# An antibody Fv against pilus assembly protein PilP

The target is pilus assembly protein PilP from Rhodobacterales, possibly a single domain of it.

Target sequence: MPKTPADIATDRNALKSGETALLGTVTRPDTRIALVRHPSGRISRLSLGDRLDGNTVTAIGDGELHLTRNGKTTTLSLPKG

Starting Fv, numbered sequentially along each chain: VH: EVQLVQSGAEVKKPGASVKVSCKASGYDFDEYAIYWVRQAPGQGLEWIGEIIIIIDKTNFNEKFKSRATLTVDTSTSTAYLELSSLRSEDTAVYYCARSPRTGYWGQGTLVTVSS VL: DIQMTQSPSSLSASVGDRVTITCKASQNIYSRLAWFQQKPGKAPKGLIRSASILASGVPSRFSGSGSGTDFTLTISSLQPEDFATYYCQQYHSTPYTFGQGTKVEIK

This is the structural model for those sequences.
Amino acid sequence: MPKTPADIATDRNALKSGETALLGTVTRPDTRIALVRHPSGRISRLSLGDRLDGNTVTAIGDGELHLTRNGKTTTLSLPKG
Amino acid sequence: EVQLVQSGAEVKKPGASVKVSCKASGYDFDEYAIYWVRQAPGQGLEWIGEIIIIIDKTNFNEKFKSRATLTVDTSTSTAYLELSSLRSEDTAVYYCARSPRTGYWGQGTLVTVSS
Amino acid sequence: DIQMTQSPSSLSASVGDRVTITCKASQNIYSRLAWFQQKPGKAPKGLIRSASILASGVPSRFSGSGSGTDFTLTISSLQPEDFATYYCQQYHSTPYTFGQGTKVEIK
């Protein structure tokens, strides 16, 4: 079952608040994966096309994760702090 | 359910090392970092460091960085804290915890450093 | 390092009282703050994450508020099992420092 609009909005707030963090990327010729830590502390693997906090993963580069929702792009970068 | 079970109490002399274990169960071990925290008798909580298991990355409180080592054994779902060059002020209860954001904590391991 | 300062260091209260504990960060930590409860001889127990999100199983009499540098833990009607020491912890940047603790005692 897809999430309700309220659930999706709550997930989107985690990106805006900076609660969701990019931990790393794997960028091999045959593999592109981003590792993120969610507000709960849970760590998950993301591939192109996966959903994150109401966004879609549109690109994974070295230390960067590109997300799109409703035509708007958000980029997460590896944190130092 | 989620459990973190730590190794038993240790008595050490100054200059020695101690290795505390923390066995996790009830969840996928690499989905959460493991934190280590200590509490000296009658004192507050002090963060030692974390290991982010999936990428094998450690972050330390600088106070401990030269003496502390954090490792995991994923085959047994066990995390380890090793603290070297022990001093009397290292006497404390040592805790492991999953995610500092909400609390699954081990029961604590008392390490006593005395001559 | 981010300093976390709790107030008060201790307080005495009666069952049924509203109790407020504050935690101040030395710099902006947004909402990256957790609250813990610890009883003597026991491991800490997580109460709140993200400044205001109750952990599973935590009674609704506990609430958290604040963002930036100033944070509050509130117990709306103190119960006998709430006599403990409470700690805040920031997780904005390492080291993830704790406040010094607030001991809540029976009057």
């Amino acid at each position: 079952m897809p999430k309700t609009p309220a659930d999706i909005a709550t997930d989107r707030n985690a990106l805006k608040s900076g609660e969701t963090a990019l931990l790393g990327t794997v960028t091999r010729p045959d593999t592109r994966i981003a590792l993120v830590r969610h507000p709960s502390g849970r760590i998950s693997r993301l591939s192109l096309g996966d959903r994150l906090d109401g966004n879609t993963v549109t690109a994974i580069g070295d230390g960067e994760l590109h997300l799109t929702r409703n035509g708007k792009t958000t980029t997460l970068s590896l944190p130092k702090g | 359910e989620v459990q973190l079970v730590q190794s038993g109490a240790e008595v050490k002399k100054p200059g020695a090392s101690v290795k505390v274990s923390c066995k996790a169960s009830g969840y996928d071990f690499d989905e959460y970092a493991i934190y280590w925290v200590r509490q000296a008798p009658g004192q507050g909580l002090e963060w030692i460091g974390e290991i982010i298991i999936i990428i094998d990355k450690t972050n330390f409180n600088e106070k401990f960085k030269s003496r502390a080592t954090l490792t995991v054994d994923t085959s047994t779902s066990t995390a380890y804290l090793e603290l070297s060059s022990l001093r009397s002020e290292d006497t404390a209860v040592y805790y492991c915890a999953r995610s500092p954001r909400t609390g699954y904590w081990g029961q604590g391991t008392l390490v006593t450093v005395s001559s | 390092d981010i300093q976390m300062t709790q107030s008060p260091s201790s307080l005495s209260a009666s069952v049924g009282d509203r109790v407020t504990i504050t935690c101040k960060a030395s710099q902006n930590i947004y909402s990256r703050l957790a609250w813990f409860q610890q009883k003597p001889g026991k491991a800490p127990k997580g109460l709140i994450r993200s400044a205001s999100i109750l952990a599973s199983g935590v009674p609704s009499r506990f609430s958290g508020s604040g963002s930036g540098t100033d944070f509050t833990l509130t117990i709306s009607s103190l119960q006998p099992e709430d006599f403990a020491t409470y700690y805040c912890q920031q997780y904005h940047s390492t080291p993830y420092t704790f406040g010094q603790g607030t001991k809540v005692e029976i009057k």

All structures and outcomes here are computed predictions, untested by experiment.

## Trial 1: VH Glu31Ile/Tyr35Ala/Glu50Gln

In the starting design, the first reference, VH Glu31 forms a salt bridge with target Arg42 and a backbone hydrogen bond with Ile43. VH Glu50 pairs with target Arg37, which VH Tyr35 grazes.

Predicted affinity decreases sharply, and no reliable pose emerges. Removing acidic partners of the target's arginines is a plausible cause, though losing the tyrosine may contribute.

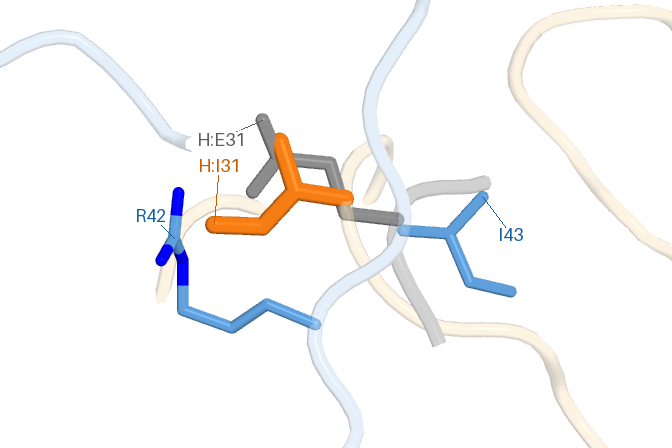
VH Glu31Ile beside target Arg42 and Ile43, with the old side chain gray, the new one orange and the target blue. Dashes in these pictures mark polar contacts in a single prediction; the discussion ignores those that don't recur across predictions.

## Trial 2: VH Asp30Thr and VL Arg32Tyr

VH Asp30 forms a salt bridge with target Arg45, while VL Arg32 hydrogen-bonds to the backbone of target Ser17 and Gly18.

The variant is expected to be a much weaker binder. Its placement is uncertain, but threonine cannot supply the charge, and tyrosine probably cannot reproduce arginine's hydrogen bonds.

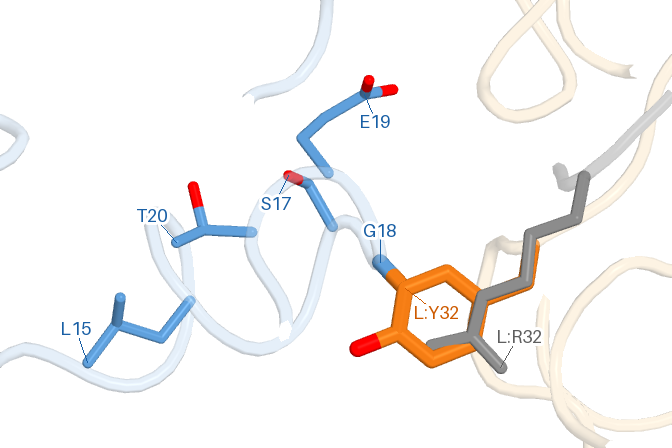
VL Arg32Tyr near target Ser17, Gly18 and Glu19.

## Trial 3: VL Tyr91Lys/Tyr96Asp

VL Tyr91 and Tyr96 lightly touch target Glu19 and Arg37, respectively.

Computed binding goes down, with no dependable structure to explain it. Although the new charges complement those target residues, they may not compensate for the lost rings.

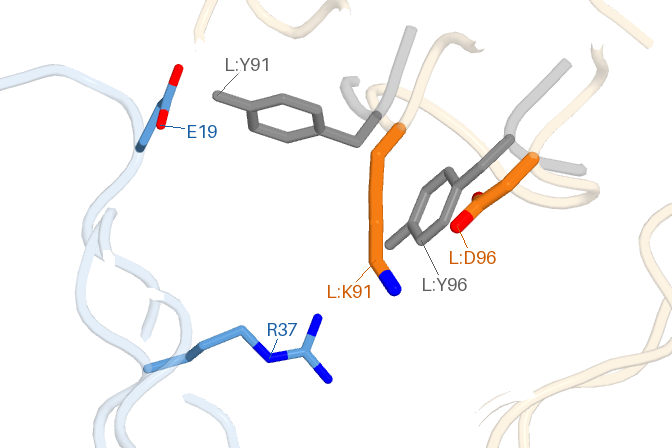
VL Tyr91Lys/Tyr96Asp with target Glu19 and Arg37.

## Trial 4: VH Tyr32Ala/Lys57Asn

VH Tyr32 rests against target Gly41 and Arg42; VH Lys57 has no persistent contact.

The pair is predicted to impair binding. The resulting pose is unresolved, but alanine would presumably leave bare the surface that the ring covers.

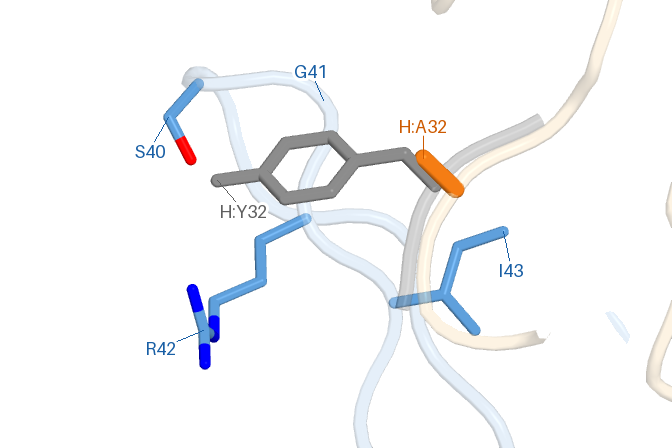
VH Tyr32Ala beside target Ser40 through Ile43.

## Trial 5: VH Ile55Met and VL Tyr30Asp/Ile53Val

VH Ile55 just reaches target Leu23 and Leu35. Neither VL residue consistently meets the target.

Predicted affinity increases, and this variant becomes the reference. VH Met55 settles against both leucines, suggesting that a longer, flexible side chain suits this hydrophobic patch. The new VL residues make no lasting contact, though indirect contributions remain possible. Elsewhere, VL Arg32 shifts its packing from target Gly18 to Glu19.

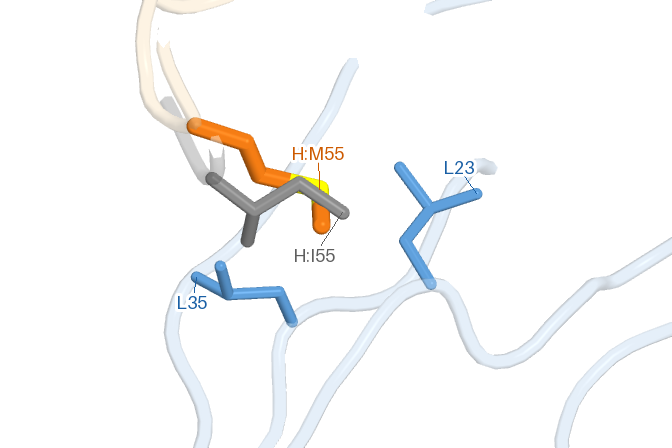
VH Ile55Met with target Leu23 and Leu35.

## Trial 6: VH Ile52Glu/Ile54Pro and VL Ser31Asn

VH Ile52 skims target Leu23, Arg37 and Ile43, and VH Ile54 lies against target Leu35 and Arg45. VL Ser31 grazes target Glu19.

The result is far inferior by the score and cannot be placed reliably. A charge beside hydrophobic residues may be costly, and proline may distort the loop.

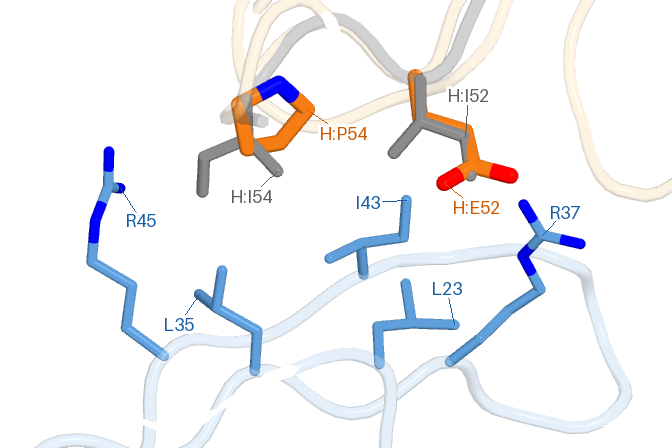
VH Ile52Glu/Ile54Pro, overlaid on the reference pose, with target Leu23, Leu35, Arg37, Ile43 and Arg45.

## Trial 7: VH Ser99Asp and VL Ser31Thr

VH Ser99 makes marginal contact with target Ser40 and Gly41, as VL Ser31 does with target Glu19.

These mutations are predicted to improve binding, and both enter the reference. VH Asp99 takes over the salt bridge to target Arg37 from VH Glu50, and VH Glu31 pairs with target Arg42 again. VL Thr31 remains peripheral, so the rearranged charge pairing is the likelier explanation.

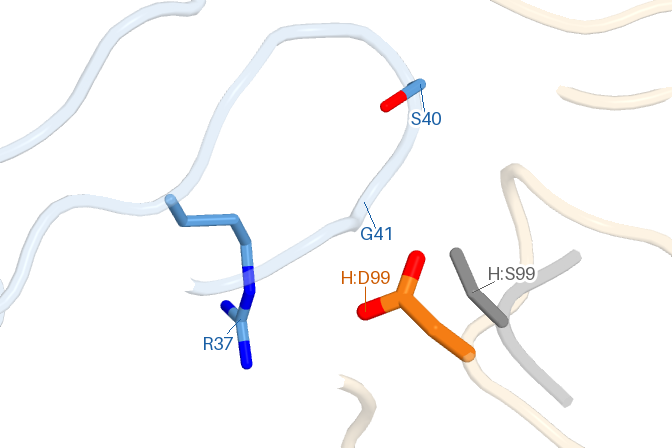
VH Ser99Asp with target Arg37, Ser40 and Gly41.

## Trial 8: VH Tyr32Phe and VL Ser50Asn

VH Tyr32 covers target Gly41 and Arg42, and VL Ser50 hydrogen-bonds to target Glu19.

Predicted affinity decreases. Both replacements preserve those contacts, but VH Glu31 loses its salt bridge to target Arg42, and VL Tyr91 loses a hydrogen bond to target Glu19. Even conservative mutations can apparently disturb their neighbors.

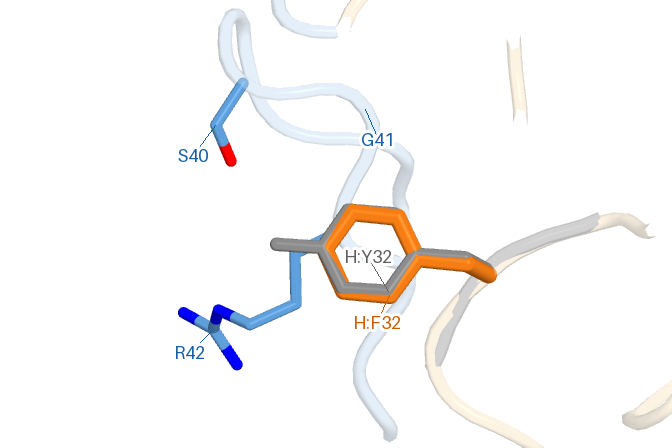
VH Tyr32Phe with target Ser40, Gly41 and Arg42, the old binder overlaid on the new pose.

## Trial 9: VH Met55Ile and VL Asp30Tyr/Thr31Ser

These mutations restore starting residues. VH Met55 contacts target Leu23 and Leu35, VL Asp30 has no stable partner, and VL Thr31 brushes target Glu19.

Computed binding goes down steeply. VH Ile55 retains target Leu35 but not Leu23, again suggesting that reach matters. VL Arg32 and Tyr91 also lose interactions with target Glu19, so the cause may be shared.

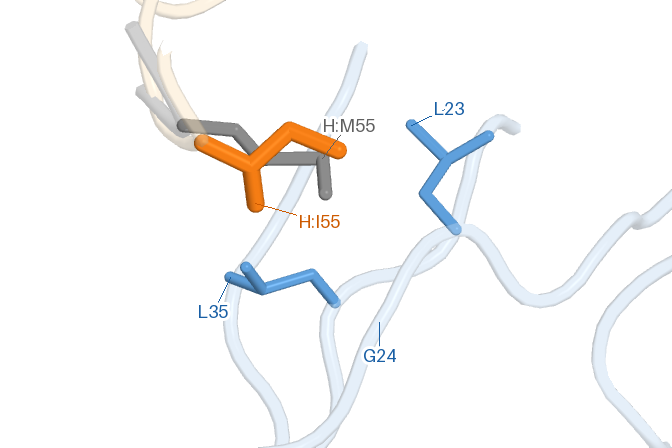
VH Met55Ile with target Leu23, Gly24 and Leu35.

## Trial 10: VH Asp99Glu and VL Tyr91Gln

VH Asp99 pairs with target Arg37, and VL Tyr91 hydrogen-bonds to target Glu19.

A much weaker binder is expected. VH Glu99 touches target Arg37, but the salt bridge returns to VH Glu50, while VL Gln91 disengages. VH Asp30 also loses its bridge to target Arg45. The longer acid may fit poorly, and glutamine may lack tyrosine's reach.

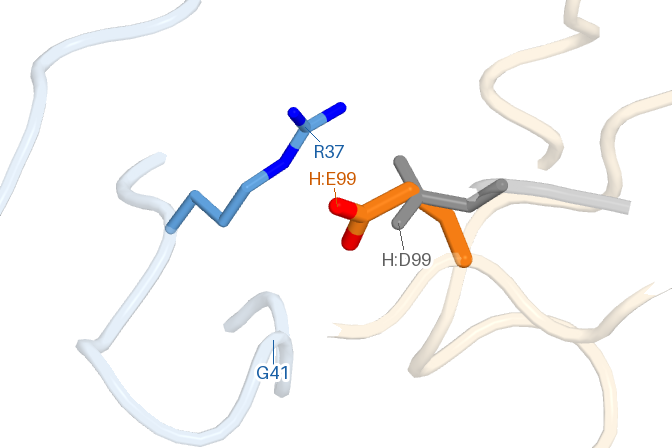
VH Asp99Glu with target Arg37 and Gly41.

## Trial 11: VH Pro100Ser and VL Thr31Ser

VH Pro100 makes no sustained contact, and VL Thr31 only brushes target Glu19.

Computed binding goes up, making this the new reference. VH Ser100 lightly meets target Ser40 and Gly41, while VL Ser31 stays marginal. Hydrogen bonds appear from VL Arg32 to the backbone of target Glu19 and from VL Tyr96 to target Arg37, although VH Glu31 loses its salt bridge. Replacing proline may let the surrounding loops settle differently.

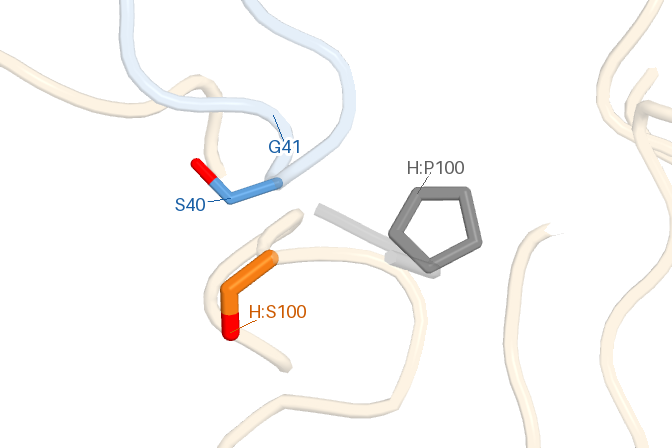
VH Pro100Ser with target Ser40 and Gly41, the old binder overlaid on the new pose.

## Trial 12: VH Asp99Gly/Ser100Asp and VL Arg49His

VH Asp99 now only grazes target Arg37 and, like VH Ser100, target Ser40 and Gly41. VL Arg49, a framework residue, leans on target Pro39 and Ser40.

The combination is predicted to impair binding severely. Both VH replacements remain marginal, VL His49 scarcely reaches target Pro39, and VL Arg32 and Tyr91 lose hydrogen bonds to target Glu19. Reduced packing and an altered loop could both contribute.

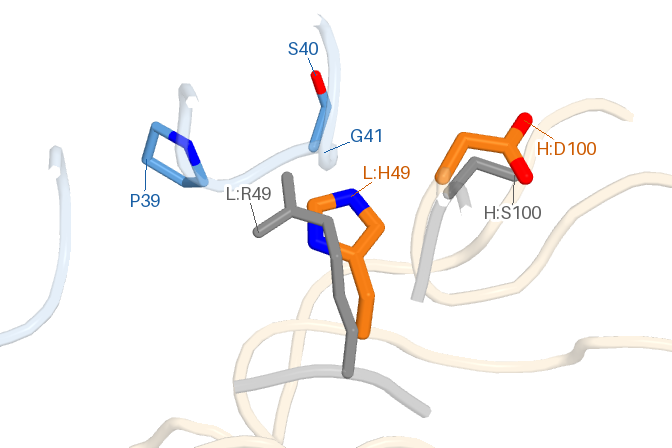
VL Arg49His and VH Ser100Asp with target Pro39, Ser40 and Gly41.

## Trial 13: VH Tyr32Glu/Ser100Thr

VH Tyr32 lies across target Gly41 and Arg42, while VH Ser100 skims target Ser40 and Gly41.

Predicted affinity decreases greatly. VH Glu32 keeps only target Gly41, forming no salt bridge with Arg42, and VH Thr100 has no regular contact. This site seems to favor a broad ring over a complementary charge.

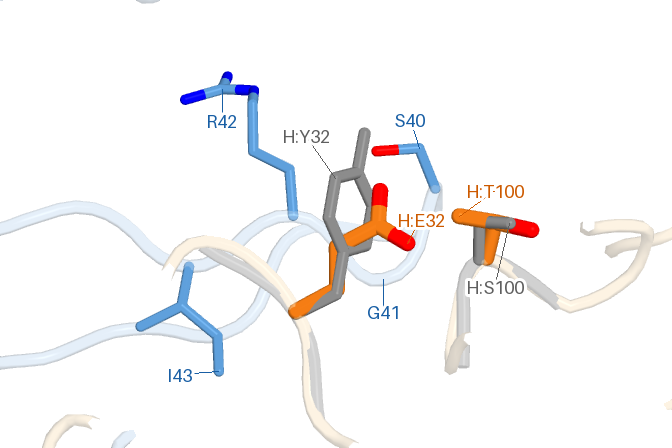
VH Tyr32Glu/Ser100Thr with target Ser40 through Ile43, the old binder overlaid on the new pose.

## Trial 14: VH Asp99Tyr and VL Arg32Glu

VH Asp99 sits loosely by target Arg37, Ser40 and Gly41. VL Arg32 presses against target Glu19 and hydrogen-bonds to its backbone.

By the score, the variant is markedly inferior. VL Glu32 gains a salt bridge to target Lys16 but lies close to Glu19, where repulsion is likely. VH Tyr99 rests on target Arg37, whose hydrogen bond with VL Tyr96 disappears, perhaps through crowding.

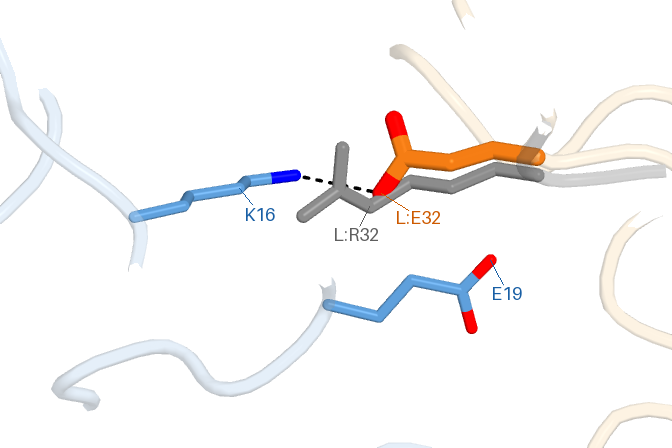
VL Arg32Glu with target Lys16 and Glu19, the old binder overlaid on the new pose.

## Trial 15: VH Glu31Gly/Ser100Ala/Arg101Lys

VH Glu31 contacts target Arg42 and bonds to the Ile43 backbone. VH Ser100 grazes target Ser40 and Gly41, which VH Arg101 covers despite the nearby positive charge of target Arg37.

Computed binding goes down substantially. VH Gly31 keeps only the backbone bond, VH Ala100 disengages, and VH Lys101 retains the like-charge proximity without the packing. Lost side-chain contact probably contributes, along with the broken bridge between VH Asp30 and target Arg45.

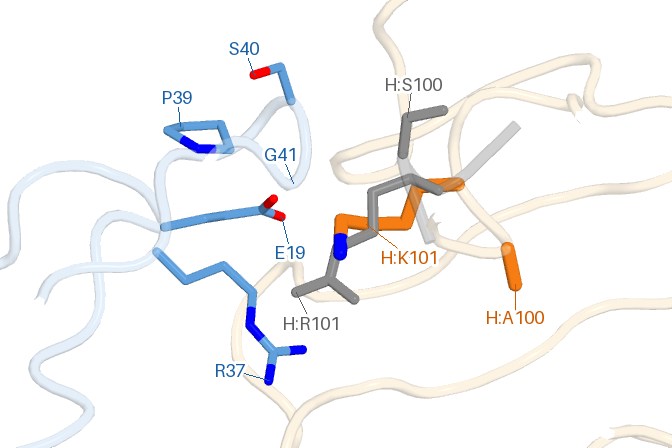
VH Ser100Ala/Arg101Lys with target Glu19, Arg37, Pro39, Ser40 and Gly41.

## The final design

The best design comes from trial 11 and carries VH Ile55Met/Ser99Asp/Pro100Ser and VL Tyr30Asp/Ile53Val. It is expected to be a much stronger binder than the starting Fv, with moderate confidence in the modelled interface.

Final sequence: VH: EVQLVQSGAEVKKPGASVKVSCKASGYDFDEYAIYWVRQAPGQGLEWIGEIIIIMDKTNFNEKFKSRATLTVDTSTSTAYLELSSLRSEDTAVYYCARDSRTGYWGQGTLVTVSS VL: DIQMTQSPSSLSASVGDRVTITCKASQNIDSRLAWFQQKPGKAPKGLIRSASVLASGVPSRFSGSGSGTDFTLTISSLQPEDFATYYCQQYHSTPYTFGQGTKVEIK

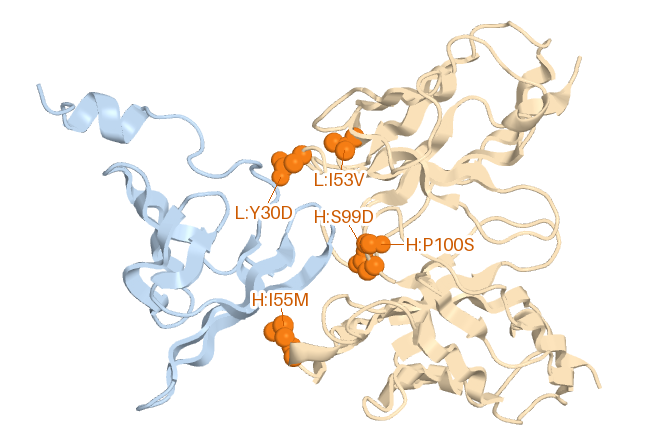
The final complex, with the target pale blue, the binder pale orange and side chains that differ from the start as orange spheres.

## What PilP wants from a binder

Along the target's strands, the predictions favor acids at VH 30 and 31 beside target Arg45 and Arg42, and tyrosine at VH 32 over target Gly41 and Arg42. Hydrophobic VH Ile54 and Met55 cover the target's Leu23 and Leu35 patch.

Around target Arg37 through Gly41, they favor a short acid at VH 99, serine at VH 100, hydrogen-bonding tyrosine at VL 96, and arginines for packing at VH 101 and VL 49. Target Glu19 is best served by the hydrogen-bond donors VL Arg32, Ser50 and Tyr91.

The predictions discourage trading interface tyrosines for charges, shortening the contacting arginines, placing an acid at VL 32, and putting charge or proline into the hydrophobic VH loop. Because every trial combines mutations, these preferences for individual positions remain inferences.